# Editing an antibody Fv against an insertion sequence transposase

The target was a transposase from an insertion sequence element, or possibly one domain of it. The binding site lay on a helical surface that mixed charged and hydrophobic side chains.

Target sequence: MEYKSTRHAKYLCNYHFVWIPKYRRKVLTGEIAEYTKEVLRTIAEELGCEVLALEVMPDHIHLFVNCPPRYAPSYLANYFKGKSARLILKKFPELKKATNGKLWTRSYFVSTSGNISSETIKKYIEEQWVKEGEED

Starting Fv: VH: QVQLQESGPGLVKPSETLSLTCTVSGGSISSYHWSWIRQPPGKGLEWIGYINYKGSAEYNPSLKSRVTISVDTSKKQFSLKLSSVTAADTAVYYCARSGDGLKADAFEIWGQGTMVTVSS VL: QSALTQPASVSGSPGQSITISCTGTSSDVVGLAFLSWYQQHPGKAPKFMIYDVSKRPSGVSNRFSGSKSGNTASLTISGLQAEDEADYYCSSAVDDTTLAFGGGTKLTVL

Structure prediction before any mutation:
Amino acid sequence: MEYKSTRHAKYLCNYHFVWIPKYRRKVLTGEIAEYTKEVLRTIAEELGCEVLALEVMPDHIHLFVNCPPRYAPSYLANYFKGKSARLILKKFPELKKATNGKLWTRSYFVSTSGNISSETIKKYIEEQWVKEGEED
Amino acid sequence: QVQLQESGPGLVKPSETLSLTCTVSGGSISSYHWSWIRQPPGKGLEWIGYINYKGSAEYNPSLKSRVTISVDTSKKQFSLKLSSVTAADTAVYYCARSGDGLKADAFEIWGQGTMVTVSS
Amino acid sequence: QSALTQPASVSGSPGQSITISCTGTSSDVVGLAFLSWYQQHPGKAPKFMIYDVSKRPSGVSNRFSGSKSGNTASLTISGLQAEDEADYYCSSAVDDTTLAFGGGTKLTVL
């Protein structure tokens, strides 16, 4: 069924998502990084999202996606993180020791802004580092 | 094309170790995830555990203390050992192959199953 | 451990559509991630029917479809036939490293 409302039916939502491996481990390198990119692009396709940019750094993910408006940001974040964690840990079980069985932290950063400063992203990542230390 | 066949003793005494082998024909044992699944008579399916193509295993928490899964790539076989068995371990035991990607938790190919009875 | 609940039985008449449910105990999306369905006839190994909630492997009839709403997945069988009489199991990841089967649903074709 197609949308009838011109405003509602024609909009797709853009999101910047940032999240990190548990304990901010620098594990997203080499074949793990390449597989992570493949997995996240596959998940985006499944959701009907378009990947506008994807950056997999050793200690964080930055995913910029255009998504159908029916998905809440929290749903999208949990879907990307949960499904990717299962796939990545099953393919690279050595990561379980480095992350104590959980690939990602519970948190994520999301913004609908067209621009996000690298300083804002860095602040988020640094704040998760302190929080993870206190929880352990 | 790819076929899985379970083999091993059909009768095991209580307190002993149940030992089964799954032989893979028509394909490679590397690159896939390999599972053991069991089904007590008249009951549902229970996942026992899997071993990945790199030799690392994960187990059902309820069985973890008694189970070992291993792989022998030269023989194209993977094995199940379940220690300290009781009558509750009587079941049909299946081996199965999982895919990669979106099929990672899907059991694509199943063996025919082998009945193991725990009885004195 | 099983975290997936299925009805013990369902029934339908030839030509009708029926739906089998599979409900997780967790409300998050991961609780039903990679959900698959299996058909098992008496005395036979399970047959791979649906993966990733709604995808059909090659060779599976399009009469079988999967869907999810909230924390409940559904297998729908349209145009019910006598050979569809079997047990049906769902399976899903329950955390990052483990999975479980539902308890199974006996489908009777009347």
């Amino acid at each position: 069924m197609e949308y009838k409302s011109t405003r509602h039916a024609k909009y797709l939502c853009n999101y910047h998502f940032v999240w990190i491996p548990k304990y901010r481990r620098k594990v997203l390198t080499g074949e793990i990084a390449e597989y992570t990119k493949e997995v996240l692009r596959t998940i985006a396709e499944e959701l009907g999202c378009e990947v506008l940019a994807l950056e997999v750094m050793p200690d964080h993910i930055h995913l910029f996606v255009n998504c159908p408006p029916r998905y809440a940001p929290s749903y999208l974040a949990n879907y990307f993180k949960g499904k990717s964690a299962r796939l990545i840990l099953k393919k690279f079980p050595e990561l379980k020791k480095a992350t104590n069985g959980k690939l990602w932290t519970r948190s994520y950063f999301v913004s609908t802004s067209g621009n996000i400063s690298s300083e804002t992203i860095k602040k988020y990542i640094e704040e998760q580092w302190v929080k993870e230390g206190e929880e352990d | 094309q790819v076929q899985l066949q379970e083999s091993g003793p059909g009768l095991v005494k209580p307190s002993e170790t149940l030992s089964l082998t799954c032989t893979v024909s028509g394909g490679s044992i590397s690159s896939y995830h390999w599972s053991w699944i069991r089904q007590p008579p008249g009951k549902g399916l229970e996942w026992i555990g899997y071993i990945n193509y790199k030799g690392s295993a994960e187990y059902n928490p309820s069985l973890k203390s008694r189970v070992t899964i291993s792989v022998d790539t030269s023989k194209k076989q993977f094995s199940l050992k379940l220690s300290s068995v009781t009558a509750a371990d009587t079941a049909v035991y299946y081996c199965a192959r999982s895919g990669d990607g979106l099929k990672a938790d899907a059991f694509e190919i199943w063996g025919q199953g082998t009945m193991v009875t725990v009885s004195s | 451990q099983s975290a997936l609940t299925q009805p013990a039985s369902v029934s339908g008449s030839p030509g009708q559509s029926i739906t089998i449910s599979c409900t997780g105990t967790s409300s998050d999306v991961v609780g039903l991630a990679f959900l698959s369905w299996y058909q098992q006839h008496p005395g036979k190994a399970p047959k791979f029917m649906i993966y990733d909630v709604s995808k059909r492997p090659s060779g599976v009839s399009n009469r079988f479809s999967g869907s999810k709403s909230g924390n409940t997945a559904s297998l729908t069988i349209s145009g019910l036939q006598a050979e569809d009489e079997a047990d049906y199991y769902c399976s899903s990841a329950v955390d990052d490293t483990t999975l479980a089967f539902g308890g199974g649903t006996k489908l009777t074709v009347l």

All structures and binding effects described here were computed, and none was measured in an experiment. Binder residues carry H: for the heavy chain or L: for the light chain, target residues have no prefix, and numbering is sequential along each chain.

In the starting model, H:D105 formed salt bridges with R86 and K90, while H:H33 and H:Y50 lay against K90. L:F34 covered K83, R86 and L87, and L:D52 and L:K55 paired with K83 and E46, respectively. Each mutant was made from the best design so far, called the template, and compared with it.

## 1. A to V at position L:93

The predicted affinity with A to V at L:93 was an improvement over the starting template. This CDR-L3 residue rested against R86 before and after, and the larger valine may have fitted the arginine's aliphatic stem more snugly. Although L:D95 lost a backbone hydrogen bond to R86, the edit was carried forward.

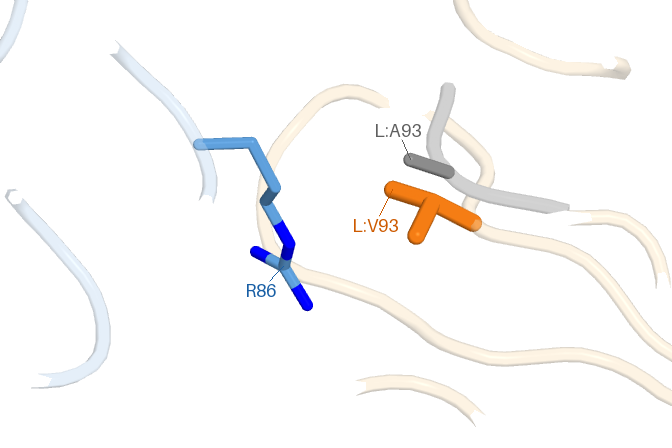
A to V at L:93 beside R86, with the old side chain gray, the new one orange and target residues blue. In every panel, a dashed line is a polar contact in that particular model; the text follows the consensus of the predictions, so the two can differ.

## 2. L to H at position H:102

Carrying L to H at H:102, the binder underperformed the template in predicted binding. Leucine in this CDR-H3 position had touched T42, and histidine kept that contact while also reaching L87. The added contact did not explain the decline, though a polar ring may have been costly to bury there. Leucine stayed.

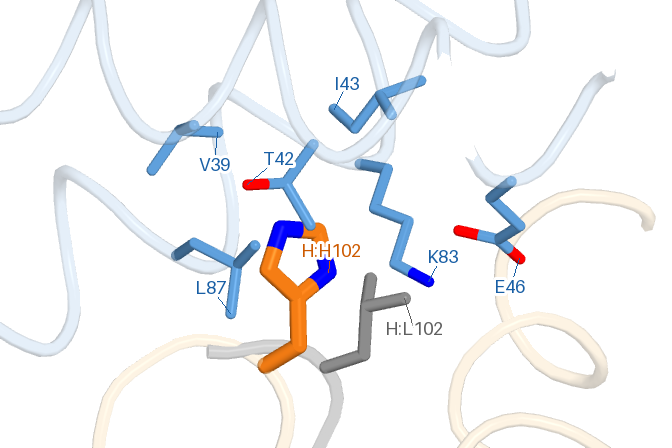
L to H at H:102, with nearby target residues including T42, E46 and L87.

## 3. D to Q at position H:105

The binder bearing D to Q at H:105 was predicted to engage the target far less tightly than the template. The mutant could not be placed reliably, so its contacts were unknown. Aspartate had bridged R86 and K90, which made the loss of its negative charge the likely cause. The edit was dropped.

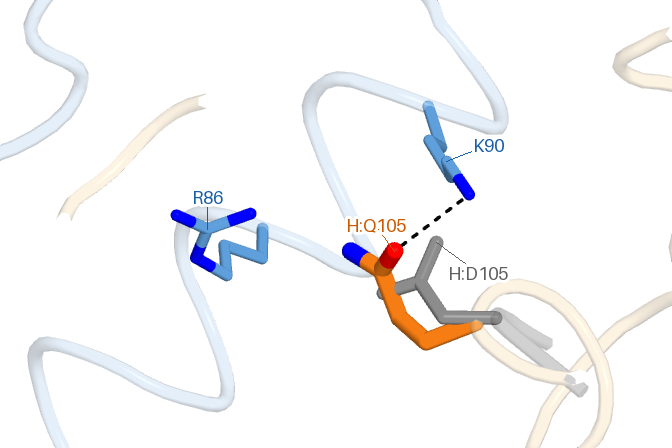
D to Q at H:105, with R86 and K90.

## 4. D to E at position H:105

With D to E at H:105, computed affinity roughly held. Glutamate preserved the salt bridges to R86 and K90 and also lay against their side chains. Since the similarly sized glutamine had fared so poorly, charge appeared to matter more than length. The template kept aspartate.

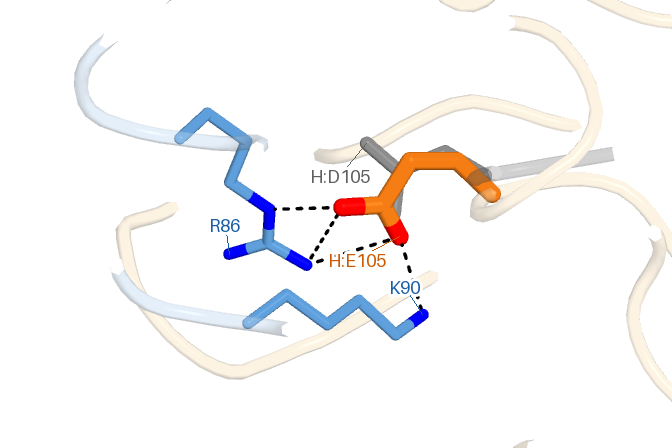
D to E at H:105, with R86 and K90.

## 5. S to E at position H:98

The mutant with S to E at H:98 was expected to bind far more tightly than the template. Serine had made no consistent target contact, whereas glutamate reached from CDR-H3 to form a salt bridge with K90. The added charge pairing apparently outweighed the loss of a backbone hydrogen bond from H:A104 to that lysine. This mutant became the template.

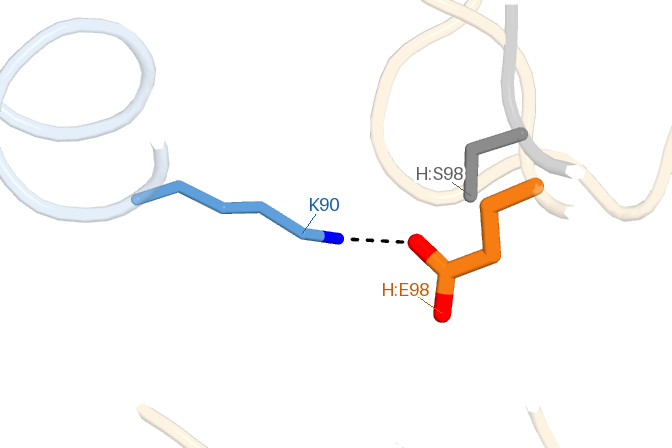
S to E at H:98, with K90.

## 6. F to M at position L:34

Predicted affinity with F to M at L:34 showed no real departure from the template. Methionine covered K83, R86 and L87 as phenylalanine had, suggesting that a flexible hydrophobic chain could stand in for the ring at this CDR-L1 position. Phenylalanine was retained.

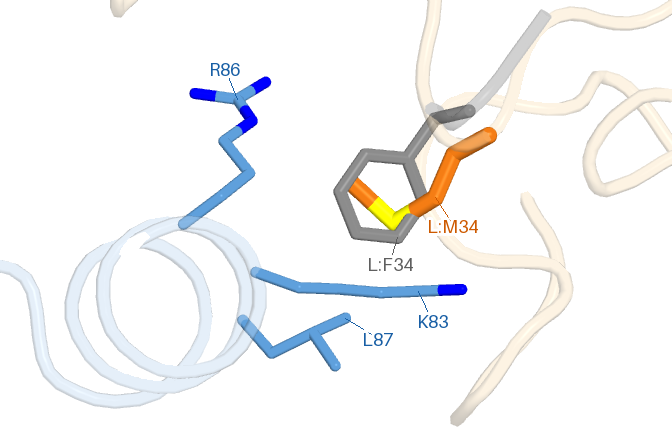
F to M at L:34, with K83, R86 and L87.

## 7. G to L at position H:101 and E to D at position H:108

Carrying G to L at H:101 and E to D at H:108, the binder outperformed the template in modelled binding. Glycine had only grazed L87, but leucine settled against Y35, E38 and V39. Its neighbour H:D100 gained a hydrogen bond to Y35 and a salt bridge with K91, while L:D96 lost a salt bridge with K102.

H:108 made no persistent target contact in either form. The new hydrophobic packing was therefore the more plausible explanation, but neither edit was tested alone. Both were carried forward.

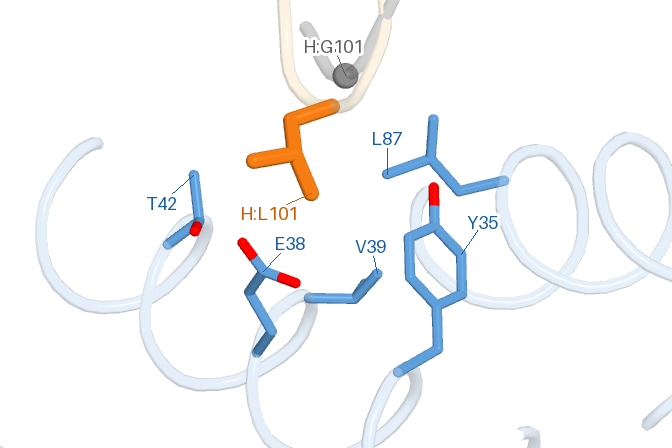
G to L at H:101, with Y35, E38, V39, T42 and L87.

## 8. D to S at position L:96

The binder bearing D to S at L:96 was predicted to engage the target about as tightly as the template. Either residue hydrogen-bonded to R86 through the backbone, which probably explained why the swap mattered little. The template was unchanged.

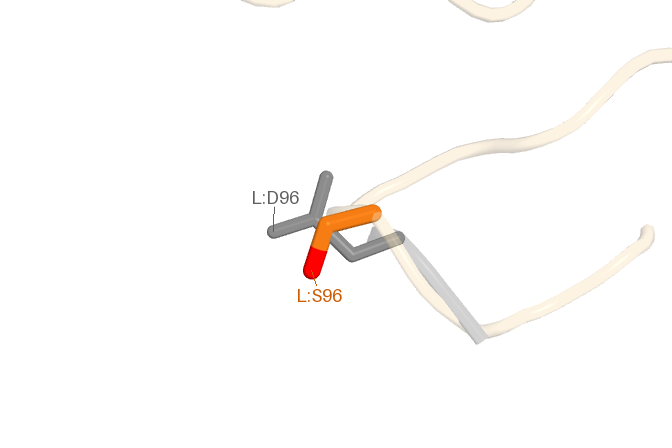
D to S at L:96, with no target residue near enough to be drawn.

## 9. S to A at position H:56 and A to L at position H:104

As a result of S to A at H:56 and A to L at H:104, computed affinity fell sharply. In the template, H:S56 had only brushed P93, and H:A104 had been similarly marginal against L87. The mutant gave no trustworthy binding geometry. Leucine may have crowded the interface beside H:D105, but the effects of the edits could not be separated, and neither was kept.

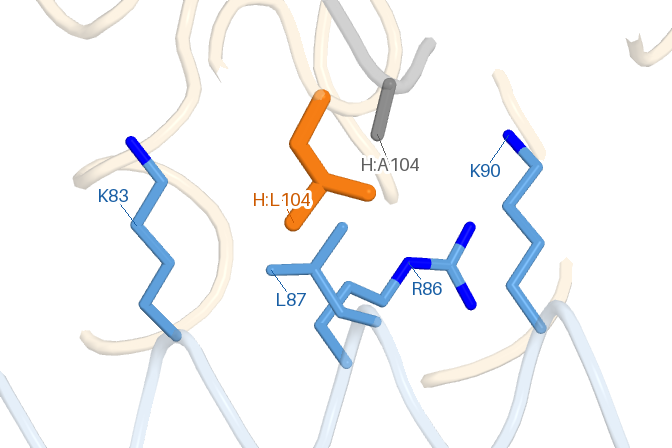
A to L at H:104, with K83, R86, L87 and K90.

## 10. D to N at position H:100 and F to T at position L:34

The mutant with D to N at H:100 and F to T at L:34 was expected to bind far more weakly than the template. Asparagine still touched Y35 but no longer hydrogen-bonded to it, and a hydrogen bond replaced the salt bridge to K91. Threonine scarcely reached R86, giving up phenylalanine's coverage of K83, R86 and L87.

R86 also lost its salt bridge with H:D105 and its packing with L:V93. New contacts from H:S31 to K91, H:Y53 to E31 and H:K54 to E94 evidently did not compensate. Lost charge and lost bulk could each have contributed, and both edits were discarded.

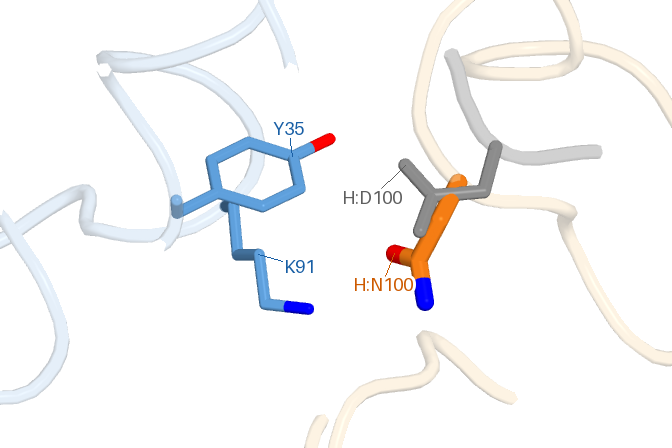
D to N at H:100, with Y35 and K91.

## 11. D to V at position H:100 and L to F at position H:101

Predicted affinity with D to V at H:100 and L to F at H:101 declined from that of the template. Valine could not reproduce aspartate's polar contacts with Y35 and K91, while phenylalanine occupied the same patch as leucine. Elsewhere, L:V29 gained packing against N78 and L:K55 lost packing against E46. The missing carboxylate seemed the likelier cause, although the ring could have contributed. The template stood.

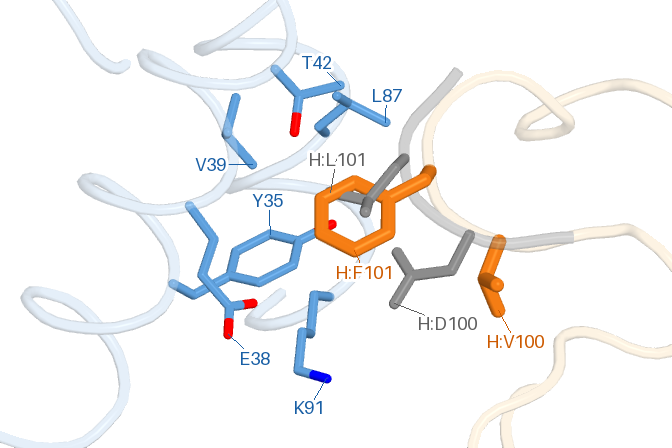
D to V at H:100 and L to F at H:101, with target residues including Y35, E38, V39 and K91.

## 12. D to S at position H:100 and D to E at position H:105

With D to S at H:100 and D to E at H:105, the binder fell short of the template in predicted binding. Serine had no lasting hold on Y35 or K91. Glutamate maintained the bridges to R86 and K90, and L:D95 regained its backbone hydrogen bond to R86. Because glutamate alone had been neutral on an earlier template, the decline probably came from H:100. Neither edit was adopted.

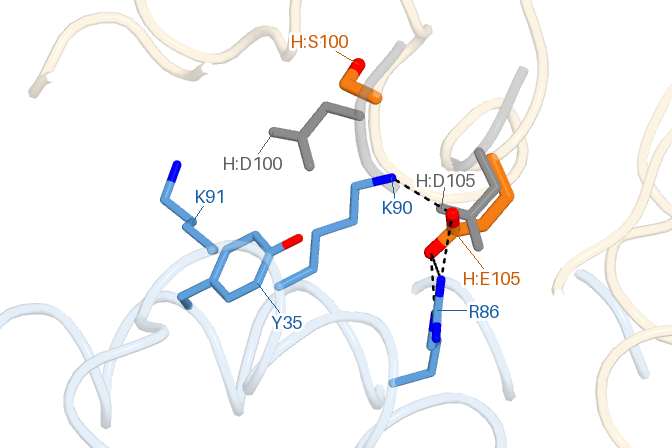
D to S at H:100 and D to E at H:105, with Y35, R86, K90 and K91.

## 13. D to Q at position H:105 and L to I at position L:32

The binder bearing D to Q at H:105 and L to I at L:32 was modelled as engaging the target far less tightly than the template. Glutamine formed no salt bridges and only skimmed L87 and K90, while isoleucine lost leucine's faint contact with N78 and K83.

The Fv shifted, bringing H:S56 against P93, H:E58 against K96 and H:L101 against K91. Meanwhile H:D100 lost its bonds to Y35 and K91, and H:L101 left E38. This fitted an anchoring role for the charge at H:105, without excluding an effect from L:32. Both edits were dropped.

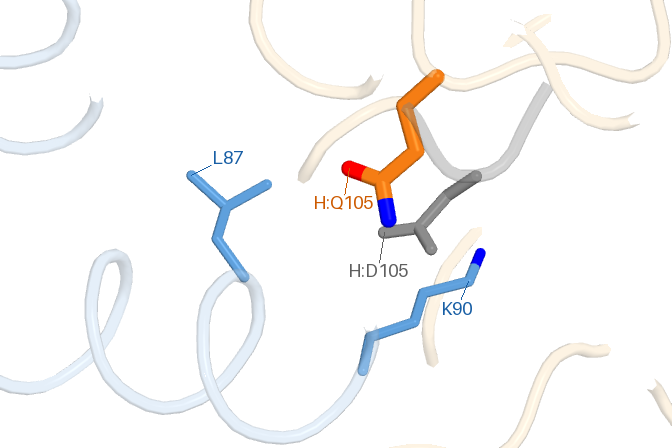
D to Q at H:105 near L87 and K90, with the old binder superimposed on the new pose.

## 14. L to F at position H:101 and L to P at position L:32

Following L to F at H:101 and L to P at L:32, computed affinity decreased. Phenylalanine again kept leucine's contacts with Y35, E38 and V39, and proline sat against G82 and K83. However, H:D100 lost its bonds to Y35 and K91 despite being unedited. The adjacent ring may have displaced it, or proline may have altered how the loops sat. Neither edit was kept.

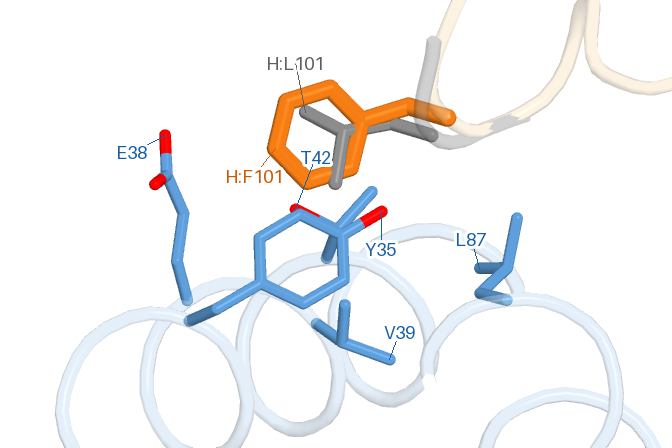
L to F at H:101, with Y35, E38, V39, T42 and L87.

## The best design and what the predictions favored

The best design was mutant 7, which combined A to V at L:93, S to E at H:98, G to L at H:101 and E to D at H:108. It was predicted to bind far better than the starting Fv, and its interface was modelled with confidence.

Final Fv: VH: QVQLQESGPGLVKPSETLSLTCTVSGGSISSYHWSWIRQPPGKGLEWIGYINYKGSAEYNPSLKSRVTISVDTSKKQFSLKLSSVTAADTAVYYCAREGDLLKADAFDIWGQGTMVTVSS VL: QSALTQPASVSGSPGQSITISCTGTSSDVVGLAFLSWYQQHPGKAPKFMIYDVSKRPSGVSNRFSGSKSGNTASLTISGLQAEDEADYYCSSVVDDTTLAFGGGTKLTVL

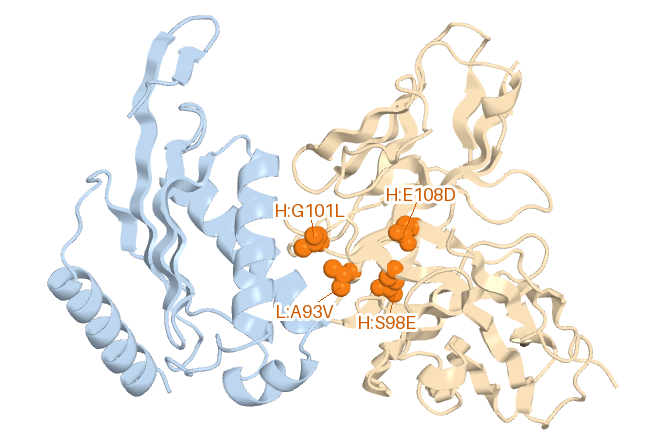
The final complex, with the target pale blue, the binder pale orange and side chains that differ from the start as orange spheres.

Above all, the predictions favored an acidic CDR-H3 facing the target's basic residues: glutamate at H:98 for K90, aspartate at H:100 for K91 and Y35, and either acid at H:105 for R86 and K90. Around these they favored hydrophobic packing, with leucines at H:101 and H:102, valine at L:93, and phenylalanine or methionine at L:34. H:H33 and H:Y50 against K90, and the salt bridges from L:D52 and L:K55, completed the interface but were never varied.

The predictions argued against neutralizing H:105 or placing histidine at H:102. With less certainty, because the edits came in pairs, they also disfavored removing the acid at H:100, shrinking L:34 to threonine, enlarging H:104 or putting phenylalanine at H:101.